Interviewer: This site on a chalcone isomerase domain-containing protein from Pseudomonadota sets greasy phenylalanines beside positively charged lysine and arginine. How does a 65-residue minibinder cover the first while accommodating the second?

The target sequence is: MRTLTALLCCLFTLLAHATTEVAGIRFQDSATIGEHTLALNGAGLRTKFFFKIYAVGLYLPSRATTAAAALEDTGAKRIDLTLLRDLSARKFVDALDAGLEKNLSATEMAALKPRITQFTQTLLALGEAHEGTRIQIDYTPTRGTQLVVAGQDAGAPIAGAEFFDALLRVWIGAHPAQDDLKARLLGR

The starting binder is: LFFSPDMTDDETIEEAKRRIRFLYTDDFKPWFKARSDNPDDVEDVRELGLQDLNKLIRELRRRQQ

Modelled complex:
């Protein structure tokens, strides 16, 4: 009885600790930002050719399997990224700018340009980020978008849900950075 | 990148140097574009390959001390 109960508890515990592992990076199935509780919606691997660049997870208040559902959610959100190699901030910013250009209309780009510049200047000030560095992009309705690097706030928060949603479209928009990564972030 | 387990550290360093040289040849760009879903990444892939091969060479030389 005790041995069977212990085995069932171990099996249940393993099933109940549903974590997602991407290239050796573990993503917990929940996260908190202040008073906001989020669930891991999905996680995947950013590559260029056969080179692994980073693992990234998307945390949302509720499950979204479409980009529209994820973007229409008005609650807190997290893009949780861990570098799998050293990466210059310039290279990351160049990729981010290219992704924004591909996904934003000219009108959206013009409206968001000052906030995009503020965000990318904060990233550029980091110089080179090393393998294993955790970069989080956190959104809450009250604070806006906060960049967090290695567990510490970087730069001032940036207001507006539309700014965070523009950043998110780099990964899950109509012209995503990587199609299979978009699918993974949307729980597919 | 794969290196044969039979190779000495010096042979591995020379093969790594040969692969670095290939990344910057005129032949690399068409070779990469034929094999990649993202052909505009050629310069980024050169830099990533150079970083990895240089890191390998430094590690092998450090172990020879």
């Amino acid at each position: 009885m005790r041995t069977l109960t212990a085995l069932l508890c171990c099996l249940f515990t393993l099933l109940a600790h549903a974590t997602t592992e991407v290239a050796g990076i573990r993503f917990q199935d929940s996260a908190t930002i202040g008073e906001h509780t989020l669930a891991l919606n999905g996680a995947g691997l950013r590559t260029k050719f056969f080179f692994k660049i980073y693992a990234v997870g998307l945390y949302l208040p509720s499950r979204a399997t479409t980009a529209a559902a994820a973007l229409e959610d008005t609650g807190a959100k997290r893009i949780d990224l861990t570098l799998l190699r050293d990466l210059s901030a310039r290279k990351f910013v160049d990729a981010l700018d290219a992704g924004l250009e591909k996904n934003l209309s000219a009108t959206e780009m013009a409206a968001l340009k000052p906030r995009i510049t503020q965000f990318t200047q904060t990233l550029l000030a980091l110089g080179e980020a090393h393998e294993g560095t955790r970069i989080q992009i956190d959104y809450t309705p009250t604070r806006g978008t906060q960049l967090v690097v290695a567990g510490q706030d970087a730069g001032a928060p940036i207001a507006g849900a539309e700014f965070f949603d523009a950043l998110l479209r780099v990964w899950i928009g109509a012209h995503p950075a990587q199609d299979d990564l978009k699918a993974r972030l949307l729980g597919r | 990148l794969f290196f044969s387990p039979d190779m000495t550290d010096d042979e591995t360093i020379e093969e790594a140097k040969r692969r670095i040289r290939f990344l910057y040849t005129d032949d690399f760009k068409p070779w990469f574009k034929a094999r990649s879903d993202n052909p505009d990444d050629v310069e980024d892939v050169r830099e990533l390959g150079l970083q990895d091969l240089n890191k390998l060479i430094r590690e092998l030389r450090r172990r020879q001390q």

Designer: It starts with hydrophobic side chains against target F49, F50, F51 and I53, and acidic ones facing target K48, R85 and K91. Its third helix supplies most of the contacts. All structures and shifts in binding here are computed, with none measured.

Interviewer: What happens with L53->S in that helix?

Designer: Binder L53 has no lasting contact with the target. The variant ranks better and becomes the parent. Serine makes no lasting contact either, and binder L48 loses a backbone hydrogen bond to target R85, so the contacts don't explain the gain.

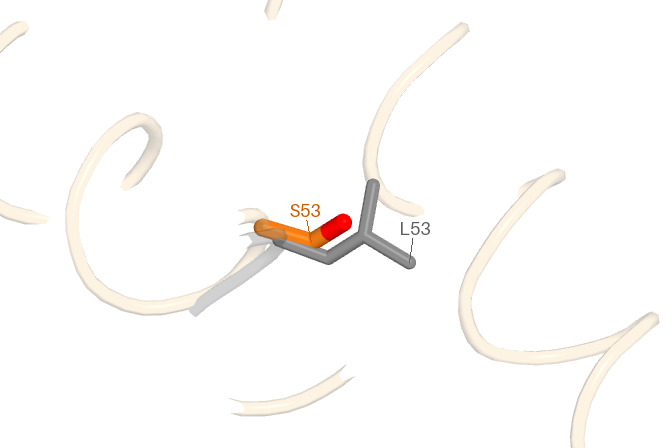
L53->S, with the old side chain in gray and the new in orange; target residues, blue in these close-ups, are too distant to appear. In every panel, a dashed line is a polar contact in that particular model; the description keeps to bonds found in a majority of the models.

Interviewer: Binder D52 lies against target F51 and forms a salt bridge with R85. What does D52->Q do?

Designer: It is expected to reduce affinity, so aspartate stays. Glutamine still touches F51, but a neutral amide cannot form the salt bridge. That loss probably outweighs a new hydrogen bond from binder Q51 to the backbone of target D86.

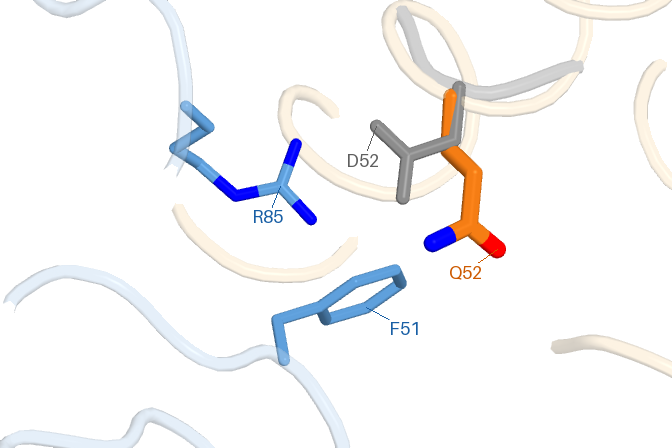
D52->Q beside target F51 and R85.

Interviewer: And L1->Y, where the binder's first residue touches target F50?

Designer: The prediction is about level, and the parent keeps leucine. Tyrosine finds no steady partner, which suggests that this contact from the end of the chain contributes little.

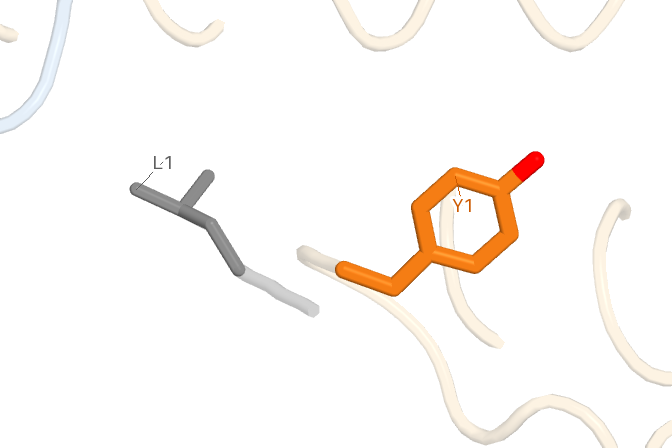
L1->Y, with the old binder laid onto the new pose and no target residue close enough to draw.

Interviewer: Binder Q51 hydrogen-bonds to target R85. How does Q51->E fare?

Designer: It ranks about the same and is not kept. Glutamate turns the hydrogen bond into a salt bridge. With binder D52 already paired to that arginine, another acid may have little to add.

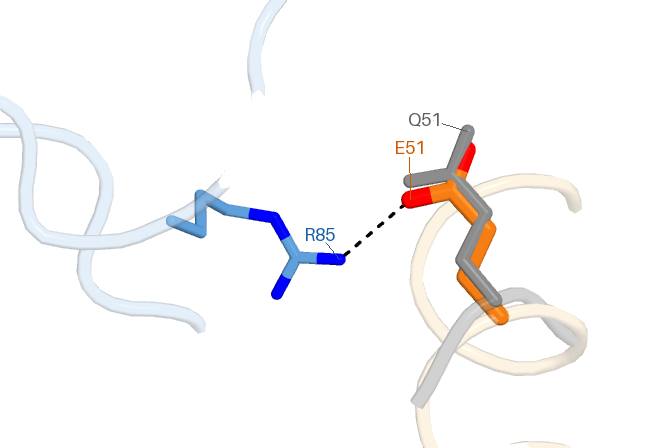
Q51->E beside target R85.

Interviewer: What about L48->R? That binder leucine rests against target F51, I53 and R85.

Designer: The variant is far less likely to bind, by the model, and leucine stays. The prediction no longer settles on a reliable arrangement, so new contacts cannot be read from it. Arginine would plausibly put a positive charge into a hydrophobic patch, right beside the target's own positive R85.

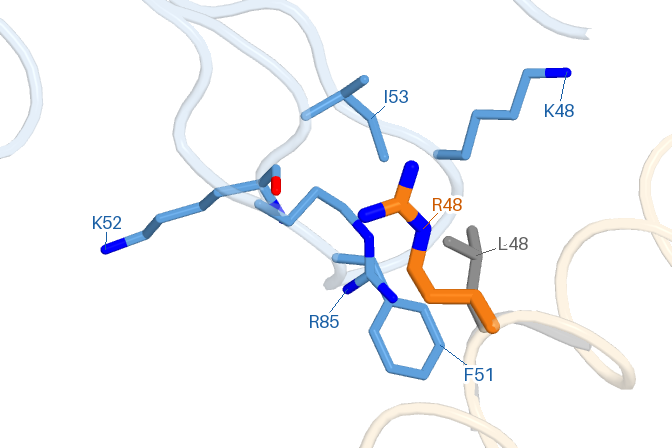
L48->R, with the variant laid onto the earlier design's pose near target K48, F51, K52, I53 and R85.

Interviewer: In the parent, binder D41 leans on target K48. What follows from D41->S?

Designer: It comes out far behind in the prediction and is dropped. Serine loses hold of the target, although binder L48 now touches K48. The likely trouble is that serine is too short to reach the lysine.

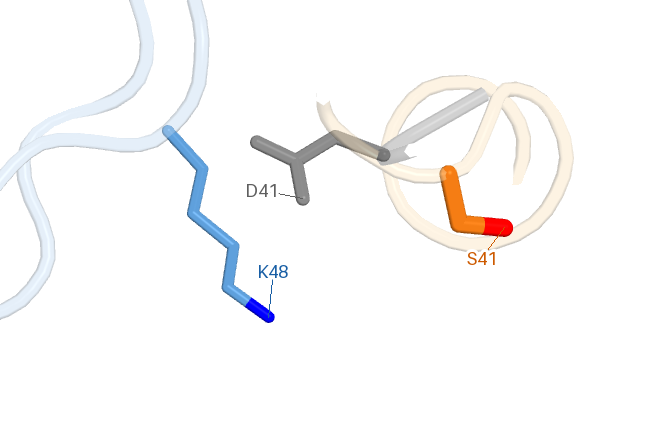
D41->S beside target K48.

Interviewer: Binder G49 only grazes target F51. What does G49->F bring?

Designer: This variant comes out ahead in the prediction and takes over as parent. The new ring meets target F49, F50 and F51, probably burying aromatic surface that glycine leaves uncovered. Glycine also tends to destabilize helices, so replacing it may help in that way too. The gain comes despite binder V45 losing contact with target F51, and binder K55 losing its salt bridge to target E131.

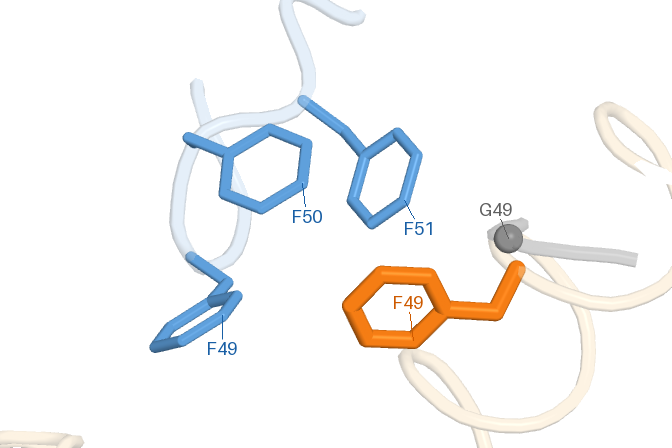
G49->F with target F49, F50 and F51.

Interviewer: How about S36->A, in a binder loop that touches target F49?

Designer: Predicted binding is essentially unchanged, and serine remains. Alanine touches the same ring, so the hydroxyl appears unimportant to that contact.

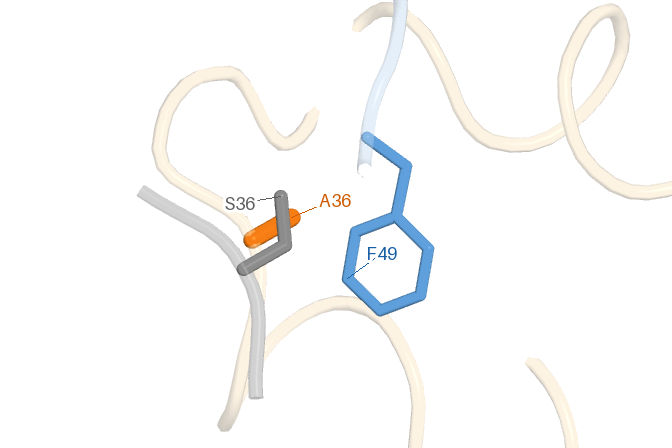
S36->A beside target F49.

Interviewer: Binder F49 now sits against target F49, F50 and F51. What happens with F49->W?

Designer: The change is expected to enhance affinity and is carried forward. Tryptophan keeps the same partners, and binder L1 regains contact with target F50. The broader indole ring probably covers the phenylalanines more fully.

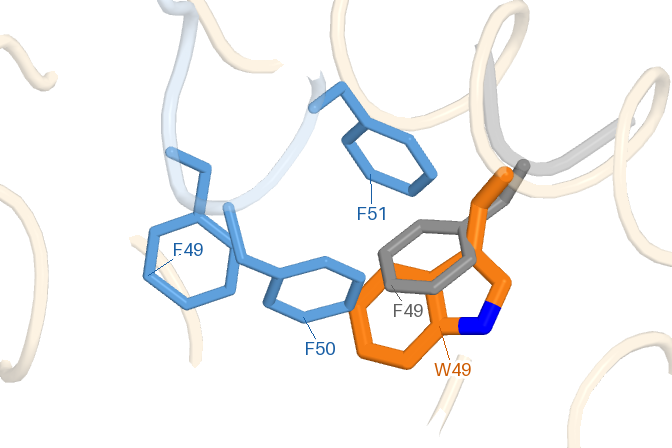
Binder F49->W with target F49, F50 and F51.

Interviewer: Back at binder Q51, with its hydrogen bond to target R85, what does Q51->L do?

Designer: It ranks about level with the parent, which keeps glutamine. Leucine merely brushes R85, and binder R35 loses contact with target F49. Since amide, acid and hydrocarbon all fare similarly here, the hydrogen bond seems dispensable.

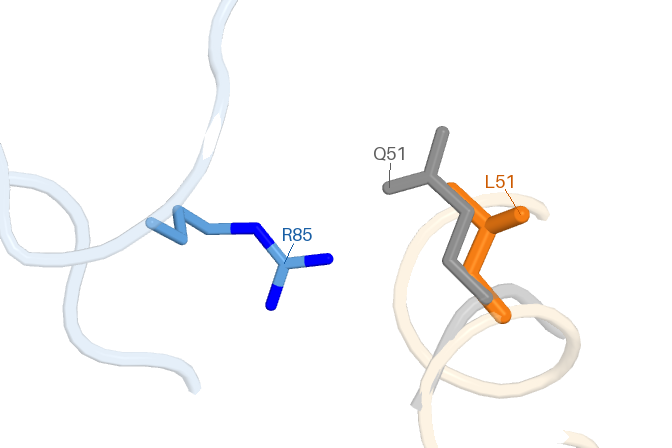
Q51->L beside target R85.

Interviewer: In the binder's second helix, W31 lies against target F49. And with W31->V?

Designer: The variant ranks worse, so tryptophan stays. Valine has no stable contact with the target, and binder R35 also comes away from F49. A small branched side chain apparently cannot span the distance that the indole does.

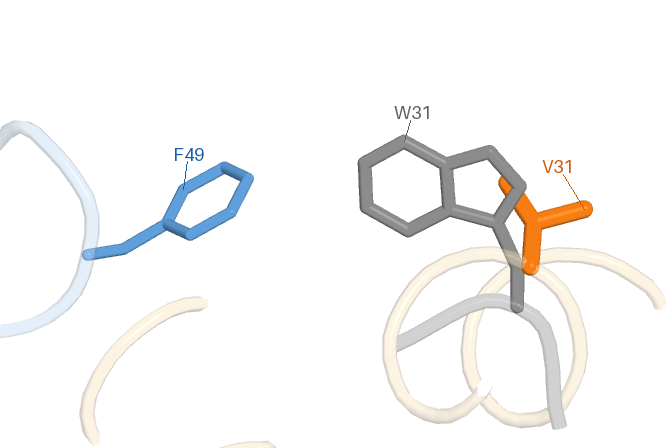
W31->V beside target F49.

Interviewer: What about W49->A, at the binder position touching target F49, F50 and F51?

Designer: It is less likely to bind, by the model, and the parent stands. Alanine touches only F51. Since alanine suits helices well, this suggests that aromatic coverage matters here beyond helix stability. That fits phenylalanine outranking glycine, and tryptophan outranking phenylalanine.

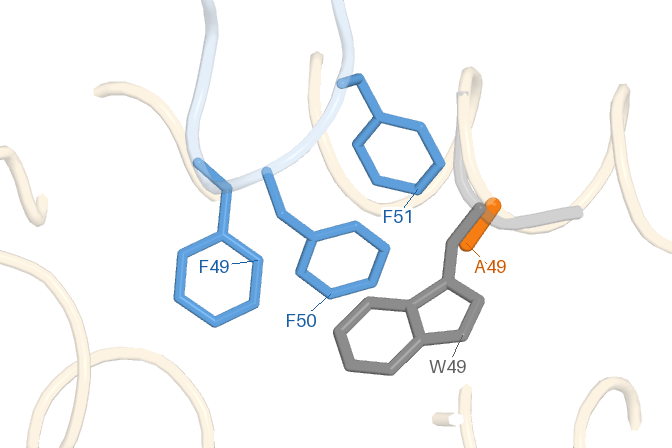
W49->A with target F49, F50 and F51.

Interviewer: Binder R35 also rests on target F49. How does R35->H compare?

Designer: The prediction shows no real difference, and arginine is retained. Histidine maintains the contact, perhaps because either flat group can lie against a phenyl ring.

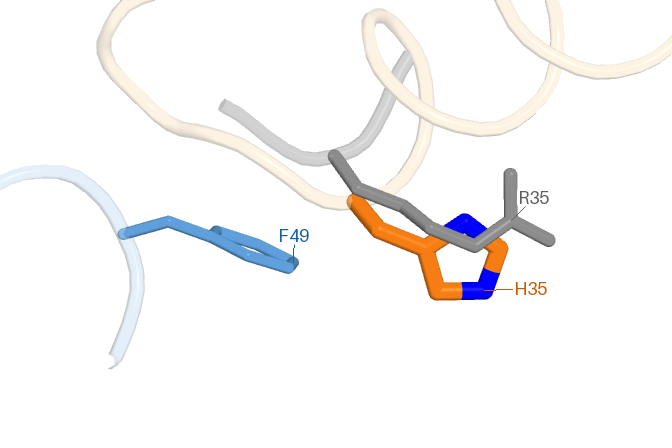
R35->H beside target F49.

Interviewer: Y24, in the binder's first helix, has no persistent contact with the target. What does Y24->K do?

Designer: It comes out behind in the prediction and is set aside. Lysine makes no steady contact either. Elsewhere, binder F2 replaces L1 against target F50, and binder R35 loses target F49. The tyrosine may help hold the binder's own helices in place, but the contacts don't establish a cause.

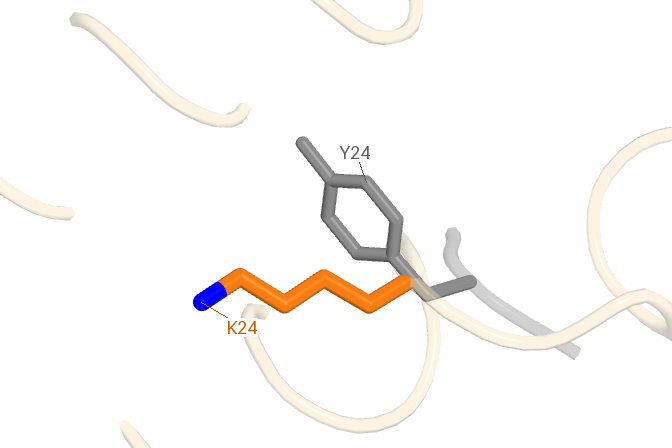
Y24->K, with no target residue close enough to draw.

Interviewer: And D41->Q, where the binder's aspartate meets target K48?

Designer: It ranks about the same, so aspartate stays. Glutamine preserves the contact, and binder L48 touches K48 as well. Serine's result comes from an earlier parent, but together these variants suggest that reaching the lysine matters more here than negative charge.

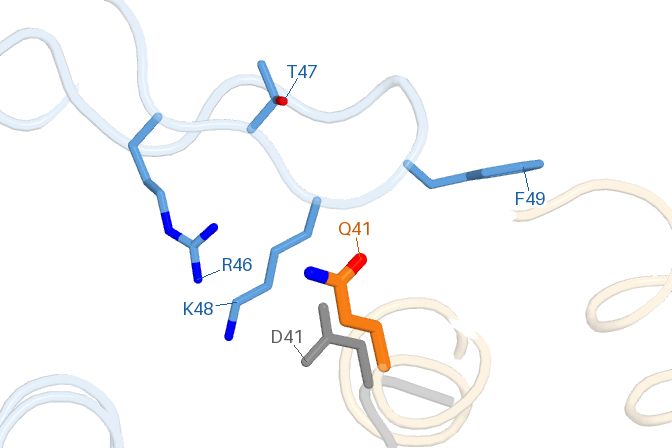
D41->Q with target R46, T47, K48 and F49.

Interviewer: Which design is best overall?

Designer: The one combining L53->S with G49->W, reached by way of phenylalanine. It ranks far better than the start, and its interface is predicted with confidence.

Its sequence is: LFFSPDMTDDETIEEAKRRIRFLYTDDFKPWFKARSDNPDDVEDVRELWLQDSNKLIRELRRRQQ

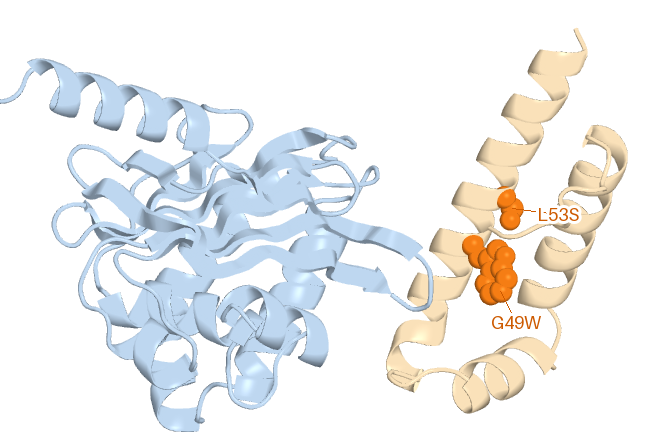
The whole final complex, with the target in pale blue, the binder in pale orange and the side chains that differ from the start as orange spheres.

Interviewer: So what does this target want from a binder?

Designer: The predictions favor hydrophobic cover for its phenylalanines. That means a large aromatic at binder position 49, with tryptophan the best of those tried, along with tryptophan at 31 against target F49 and leucine at 48 against target F51 and I53. Around that core, they favor aspartate at binder 52 to pair with target R85, and a side chain at 41 that reaches target K48, either aspartate or glutamine. Binder D44 forms salt bridges with target K48 and K91, and binder E47 with K91, though neither is tested by a change.

Binder positions 1, 35, 36 and 51 tolerate the replacements tried. Away from the interface, the predictions prefer serine to leucine at 53 and tyrosine to lysine at 24. They argue against small side chains at 31 and 49, against neutralizing D52, and most strongly against serine at 41 or arginine at 48.